Client: How does an antibody grip a helix-and-loop surface rich in lysines, whose charged tips need partners or water while their hydrocarbon stems suit nonpolar contact? My target is a putative phage-related transcriptional factor from Clostridium.

Target sequence: MIKIYISDLLGKYKKNQAWLAQETGIRPASISNFYYEKVKRIELDQLEAIYKAFKQLDKNIKFTDIINIVDNEEKAKD

Starting antibody Fv: VH: QVQLVQSGAEVKKPGASVKVSCKASGYLSITDRINWMRQAPGQGLEWMGWIEVLFSQTKYADKFQGRVTFTLDTSISTAYMELSRLRSDDTAVYYCARDNPYNPYFRYWGQGTLVTVSS VL: DVVMTQSPLSLPVTLGQPASISCRSSQSLLHSPHKNNLHWYLQKPGQSPQLLIYKVSNRASGVPDRFSGSGSGTDFTLKISRVEAEDVGVYYCMQSVGAVDTFGQGTKLEIK

Folding the sequences together gives this model.
């Protein structure tokens, strides 16, 4: 299945939903839906903005740290 | 095997700007970054920031924020660093180095560009 | 920013003897998502820096096995088991675990 890790990343970098909304220009309601994983789709420009926001905190972030297919092999490599 | 070739030495007066180029021997991969460092005479290495290929996003070390600009021309695999409002303590050798998010270390460095700022 | 502090800053060594360089970070790298991104460079006289060790303990291609790296958290060490004449230069540690990269101050290794 596809999993969104925005809640985990915000916790890891000690940031909140308000910071992410500010940094990305995405509406707070959309950020909340991403945070609680209540979405069935994400726009490409939203995903790009989220990636750019976290990259300012961690230059080595990958798209798969934000959104990925969940399996046991990937978890073992991290 | 991958080489980074920098532009030649520059002599500048205080208050001027300098633009250093860094050309990669091959095409830049979409995940690549070009990092910039400098080294004042007899001093250690100092990281200035990076520019990435994918979105041309930049990160500047706080010390240089507002005075430095990184640009990239992917059609010729060349990165540029421009430092403005030069002062004598900007005299240094400036280096570029290529990395990526999976291998965030500098295997290959440019040969260095001496920038001398003197009145 | 994470401050990297090297010790010693000057390291005179008798040829053939071991050498050890310490690198300490101002905050633990264990809390970073990329905690193993601690690297070592050698800058020989008149040259650009060259990669020596990457990700704590991995030798770069062409680096002799007398060089080794170790450590975690705040404390990292580069060891040379038997110093040779071509080992002279300035050694730098660098962290690349977060938003910005930082170098140690450098350790100048000289023969005797």
């Amino acid at each position: 299945m596809i999993k969104i890790y925005i809640s985990d990343l915000l916790g890891k970098y000690k940031k909140n939903q308000a910071w992410l909304a500010q940094e990305t220009g995405i509406r707070p309601a959309s950020i909340s839906n991403f945070y609680y994983e209540k979405v069935k789709r994400i726009e490409l420009d939203q995903l790009e903005a989220i990636y750019k926001a976290f990259k300012q905190l961690d230059k080595n972030i990958k798209f798969t740290d934000i959104i990925n297919i969940v399996d046991n092999e990937e978890k073992a490599k991290d | 095997q991958v080489q980074l070739v920098q532009s030649g030495a520059e002599v500048k007066k205080p208050g001027a700007s300098v633009k250093v180029s860094c050309k990669a021997s091959g095409y830049l991969s979409i995940t690549d970054r070009i990092n910039w460092m400098r080294q004042a005479p007899g001093q250690g290495l100092e990281w200035m920031g990076w520019i990435e290929v994918l979105f041309s996003q930049t990160k500047y070390a706080d010390k240089f924020q507002g005075r430095v600009t990184f640009t990239l021309d992917t059609s010729i695999s060349t990165a540029y660093m421009e430092l403005s409002r030069l002062r004598s303590d900007d005299t240094a050798v400036y280096y570029c180095a290529r990395d990526n998010p999976y291998n965030p270390y500098f295997r290959y460095w440019g040969q260095g560009t001496l920038v001398t700022v003197s009145s | 920013d994470v401050v990297m502090t090297q010790s010693p800053l000057s390291l005179p060594v008798t040829l053939g003897q071991p050498a050890s360089i310490s690198c300490r970070s101002s905050q633990s790298l264990l809390h970073s998502p990329h905690k193993n991104n601690l690297h070592w460079y050698l800058q020989k006289p008149g040259q650009s820096p060259q990669l020596l060790i990457y990700k704590v303990s991995n030798r770069a291609s062409g680096v002799p096995d007398r060089f080794s790296g170790s450590g975690s958290g705040t404390d990292f060490t580069l060891k040379i088991s038997r110093v040779e004449a071509e080992d002279v230069g300035v050694y730098y540690c660098m962290q690349s675990v977060g938003a910005v990269d930082t170098f140690g101050q450098g350790t100048k290794l000289e023969i005797k």

Consultant: It has to balance charge pairing against shape. All the structures and binding outcomes here come from computation, and none from measurement. Numbering runs sequentially along each chain, and antibody residues are marked VH or VL.

Client: The first candidate is VL D101→S. That CDR-L3 aspartate forms a salt bridge with target K59.

Consultant: It ranks worse, so the starting design remains the incumbent. No reliable placement emerges for the antibody. Serine is shorter and uncharged, so the likely cost is the lost pairing with the lysine.

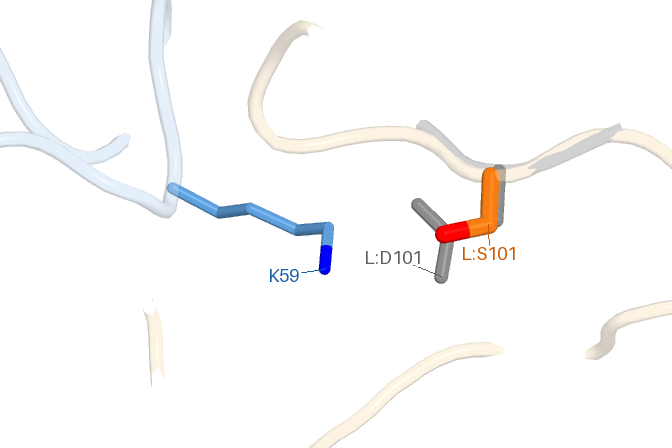
VL D101→S overlaid on the earlier pose near target K59, with the old side chain gray, the new one orange and target residues blue. Dashes in these pictures mark polar contacts in a single prediction; the description keeps to bonds found in a majority of the models.

Client: What about VH T31→Y/VL P33→E? The CDR-H1 threonine has no consistent contact, and the CDR-L1 proline rests against target K12.

Consultant: The pair ranks better, and both mutations carry forward. Glutamate keeps the contact with target K12 and adds a salt bridge to it, despite lying near the negative target D65. The tyrosine finds no steady partner. The new charge pair is the plausible cause, but neither mutation is tested alone.

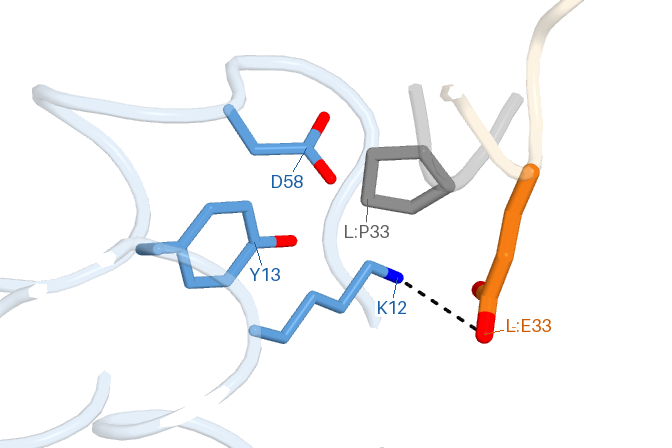
VL P33→E with target K12, Y13 and D58.

Client: Take VH K59→Q/D99→W. The antibody's own K59, in CDR-H2, hydrogen-bonds to the backbone of target Q56, while VH D99, in CDR-H3, forms a salt bridge with target K59.

Consultant: This ranks far worse, and the complex cannot be modelled with confidence. Replacing an acid beside the target lysine with a bulky ring probably harms both charge pairing and fit, though the glutamine may share the blame.

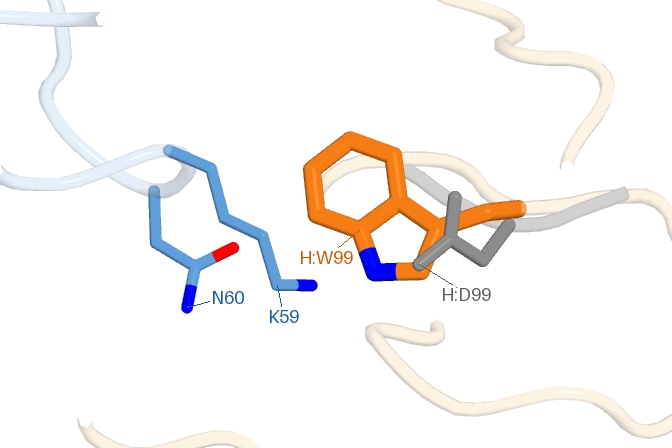
VH D99→W overlaid on the earlier pose, with target K59 and N60.

Client: And VH L54→H/K59→I? The CDR-H2 leucine only grazes target Y51, and the lysine has that bond to target Q56.

Consultant: Together they rank worse. Histidine makes no lasting contact, and isoleucine lies against target Q56 with a side chain that cannot hydrogen-bond. The VH T58 backbone also loses its bond to target Q56, and VH E52 no longer packs against target K55. The loop seems to sit less well, though either mutation could be responsible.

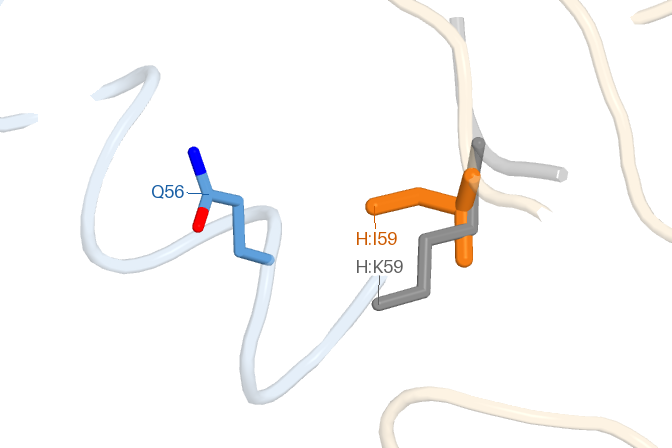
VH K59→I beside target Q56.

Client: How does VL A99→I fare? This CDR-L3 alanine nestles against target L57, and their backbones share a hydrogen bond.

Consultant: It ranks worse than the incumbent. Isoleucine merely brushes target Q56, D58 and K59. VH L54 gains contact with target Y51, but hydrogen bonds disappear between VL G98 and target K59, VH Q57 and target K52, and VH T58 and target Q56. The branched side chain may hold the backbones apart and shift the whole antibody.

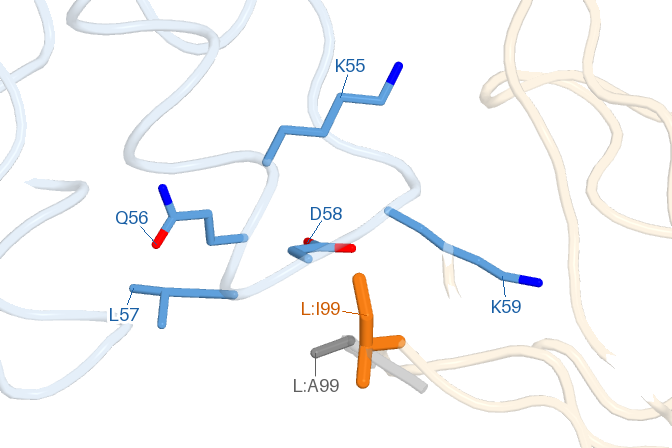
VL A99→I with target K55 through K59.

Client: Next door is VL G98→Q. The glycine's backbone hydrogen-bonds to the backbone of target K59.

Consultant: That one ranks worse. The bond is gone, and glutamine only skims target L57, D58 and K59. It apparently disturbs the backbone pairing without finding a polar partner in return.

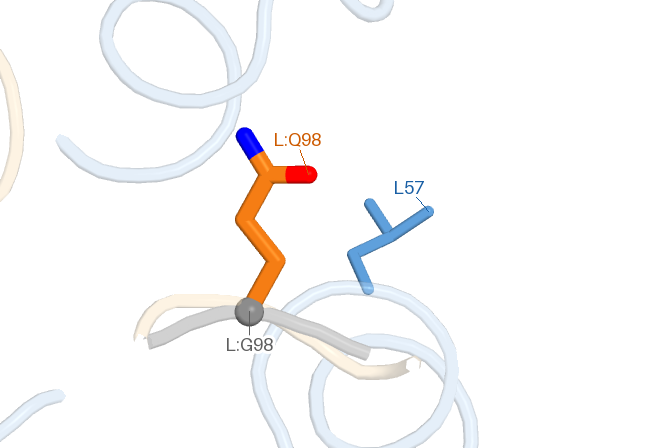
VL G98→Q beside target L57.

Client: What of VL A99→F, putting a ring where alanine meets target L57?

Consultant: The candidate ranks far worse, with no dependable arrangement of the complex. Taken with isoleucine, this suggests there is little room beyond alanine's methyl group.

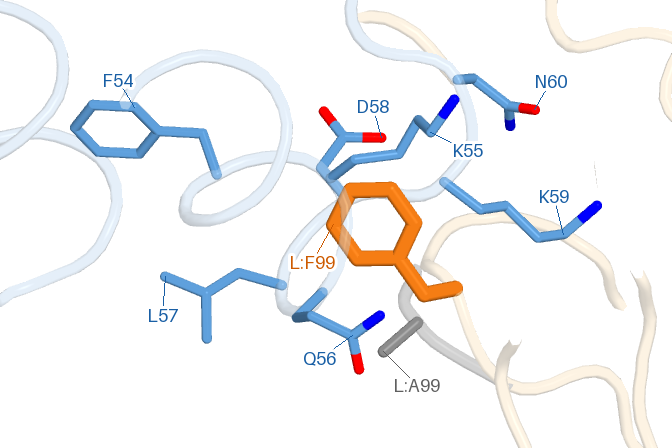
VL A99→F overlaid on the earlier pose, with target F54 through N60.

Client: Then VL G98→L, again replacing the glycine that pairs with the backbone of target K59?

Consultant: Leucine ranks better and joins the incumbent. The backbone bond survives, although VH W50 loses its packing against target K55. So this position can accept a side chain, and leucine may suit the local geometry better than glutamine does. The contacts alone do not explain its advantage over glycine.

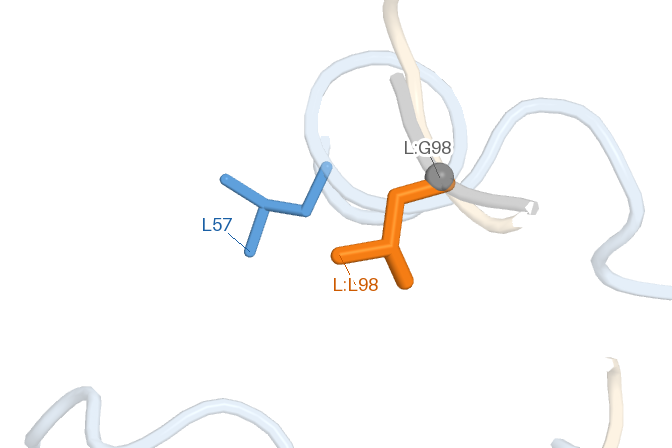
VL G98→L beside target L57.

Client: On this new background, what does VL D101→S do? The aspartate still pairs with target K59.

Consultant: Here it ranks far worse, and again the antibody has no trustworthy placement. The mutations adopted since the start do not appear to make up for the missing negative charge.

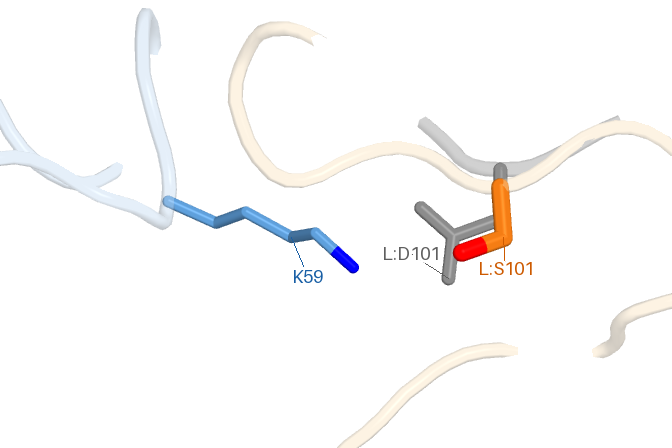
VL D101→S overlaid on the incumbent's pose, with target K59.

Client: Consider VH Q57→V in CDR-H2. Glutamine lies along target K52 and K55, and hydrogen-bonds to the backbone of the former.

Consultant: This ranks better and becomes the incumbent. Valine gives up the hydrogen bond and sits against target Y51 and K52. Elsewhere, VH Y31 now leans on target K62 and bonds to the backbone of target F63. There are costs: VH E52 and VH F55 lose packing against target K55 and K52 respectively, and the positive VH R33 comes near target K55. A compact nonpolar group probably suits the aromatic ring and lysine stem on this helix, and the resettling of CDR-H1 may help too.

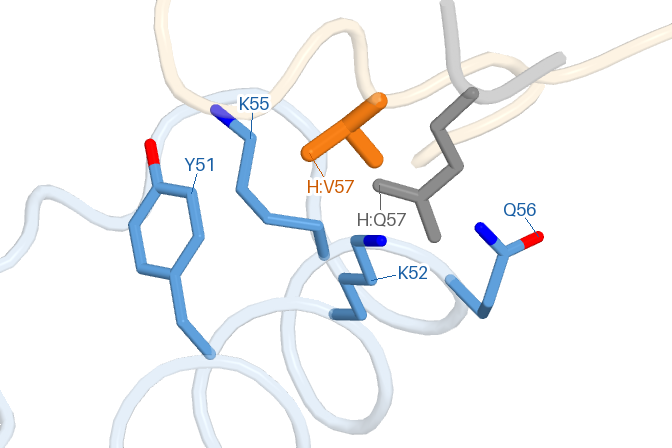
VH Q57→V with target Y51, K52, K55 and Q56.

Client: How about VL A99→Y? The alanine still touches target L57.

Consultant: Tyrosine ranks far worse and leaves the binding geometry unresolved. Its hydroxyl offers no rescue over phenylalanine. Crowding would account for all three larger residues tried here.

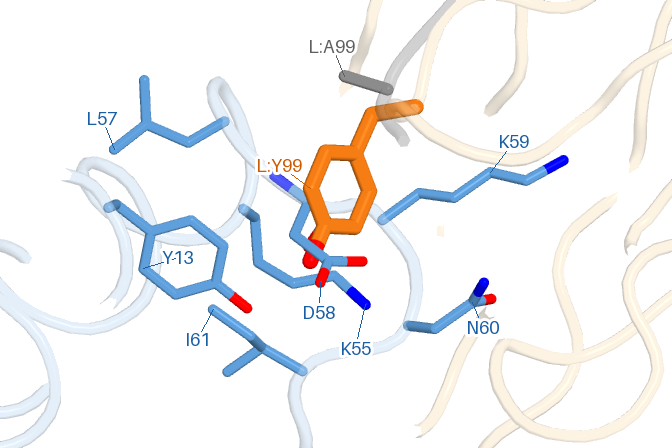
VL A99→Y overlaid on the earlier pose, with target residues including Y13, L57 and K59.

Client: And VH Y31→D/VL L98→F? The tyrosine engages target K62 and F63. The leucine now rests on target D58 while keeping its backbone bond to target K59.

Consultant: The combination ranks worse. Aspartate makes no stable contact, even though the residue it replaces touches a lysine. Phenylalanine loses the backbone bond and has only glancing contact with target L57 and K59. Either loss could explain the result, so the two cannot be separated.

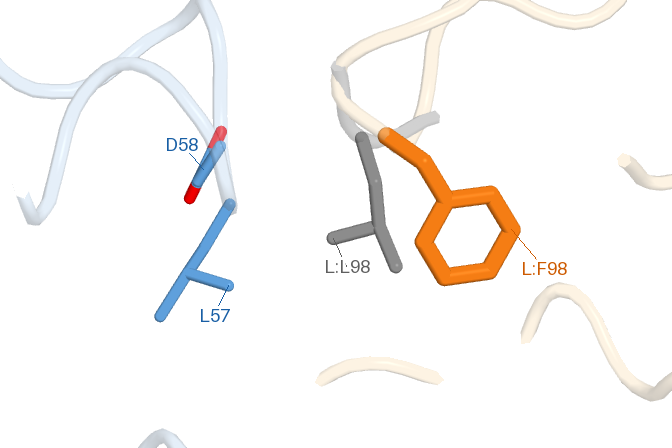
VL L98→F with target L57 and D58.

Client: What happens with VL H34→K? This CDR-L1 histidine hydrogen-bonds to target D58 and touches target N60.

Consultant: The ranking is about the same, and the incumbent keeps histidine. Lysine holds no steady contact, not even with the acidic target D58. That suggests the histidine's interactions contribute little overall.

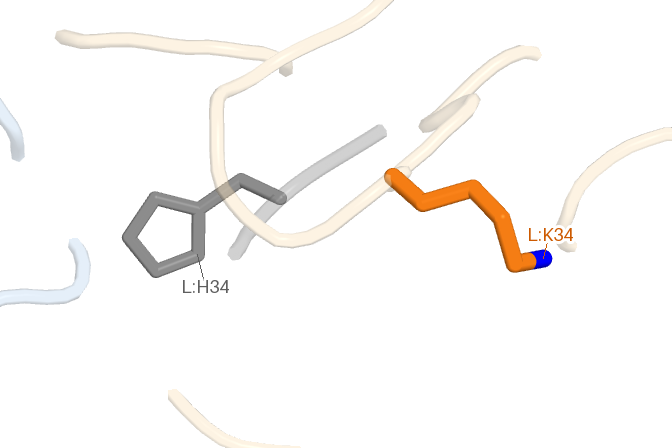
VL H34→K, with the old binder overlaid on the new pose and no target residue near enough to draw.

Client: In CDR-H3, VH P104→L replaces a proline that sits against target N60.

Consultant: It ranks worse. Leucine touches the same asparagine, so the contacts give no explanation. Proline's ring restricts the backbone and may help hold this loop in shape.

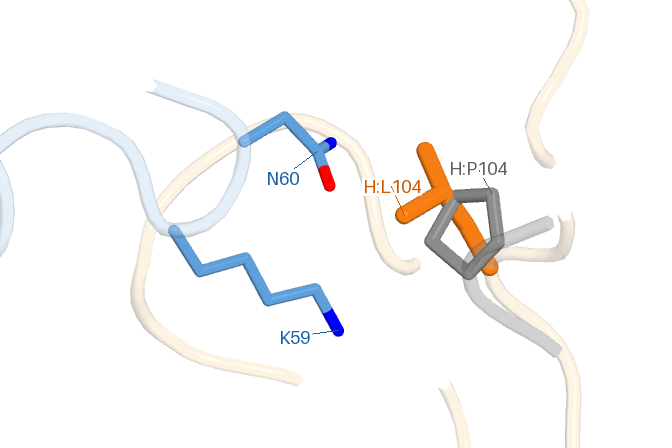
VH P104→L with target K59 and N60.

Client: And VL H31→Q, at a CDR-L1 histidine with no regular target contact?

Consultant: It ranks roughly level with the incumbent and is not adopted. Glutamine has no regular contact either, as might be expected at the margin of the interface.

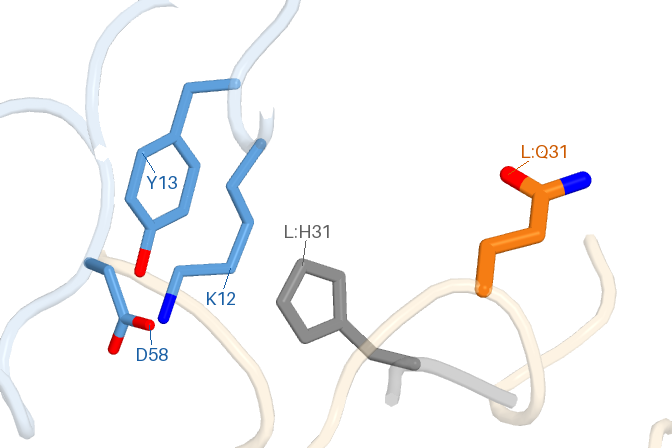
VL H31→Q with target K12, Y13 and D58.

Client: Which design comes out best overall?

Consultant: The one carrying VH T31→Y/Q57→V and VL P33→E/G98→L. It ranks far better than the start, and its interface is predicted with moderate confidence.

Its sequence: VH: QVQLVQSGAEVKKPGASVKVSCKASGYLSIYDRINWMRQAPGQGLEWMGWIEVLFSVTKYADKFQGRVTFTLDTSISTAYMELSRLRSDDTAVYYCARDNPYNPYFRYWGQGTLVTVSS VL: DVVMTQSPLSLPVTLGQPASISCRSSQSLLHSEHKNNLHWYLQKPGQSPQLLIYKVSNRASGVPDRFSGSGSGTDFTLKISRVEAEDVGVYYCMQSVLAVDTFGQGTKLEIK

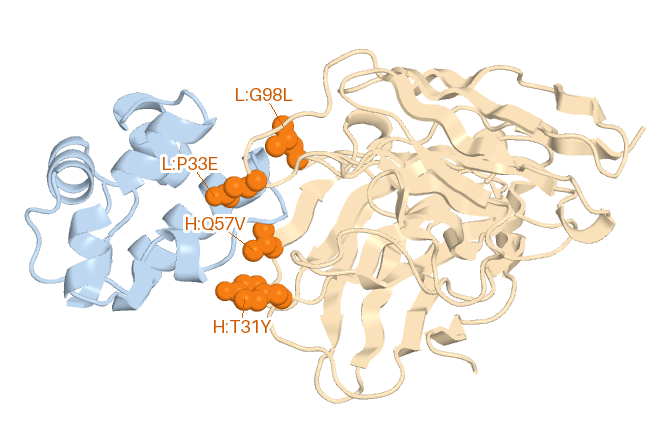
The whole final complex, with the target pale blue, the binder pale orange and side chains that differ from the start as orange spheres.

Client: So what does this target want from a binder?

Consultant: The predictions favor acids facing its lysines. Target K59 is central, paired with VL D101 and VH D99 and flanked by VH W50 and VH R33. The evidence is clearest for VL D101, which is changed on its own. Farther out, VH E52 pairs with target K55, and VL E33 with target K12.

Along the helix around target Y51, they favor nonpolar contact from a compact VH V57, alongside VH L54 and VH F55. The best design also has VH Y31 against target K62 and keeps proline at VH 104, beside target N60.

In CDR-L3, they favor a close approach of the backbones, with a small alanine at VL 99 and a leucine at VL 98 that preserves the bond to target K59. VL 31 and VL 34 look more tolerant, on one substitution each. The changes to avoid are added bulk at VL 99, side chains at VL 98 that break the backbone pairing, and removal of the acids around target K59.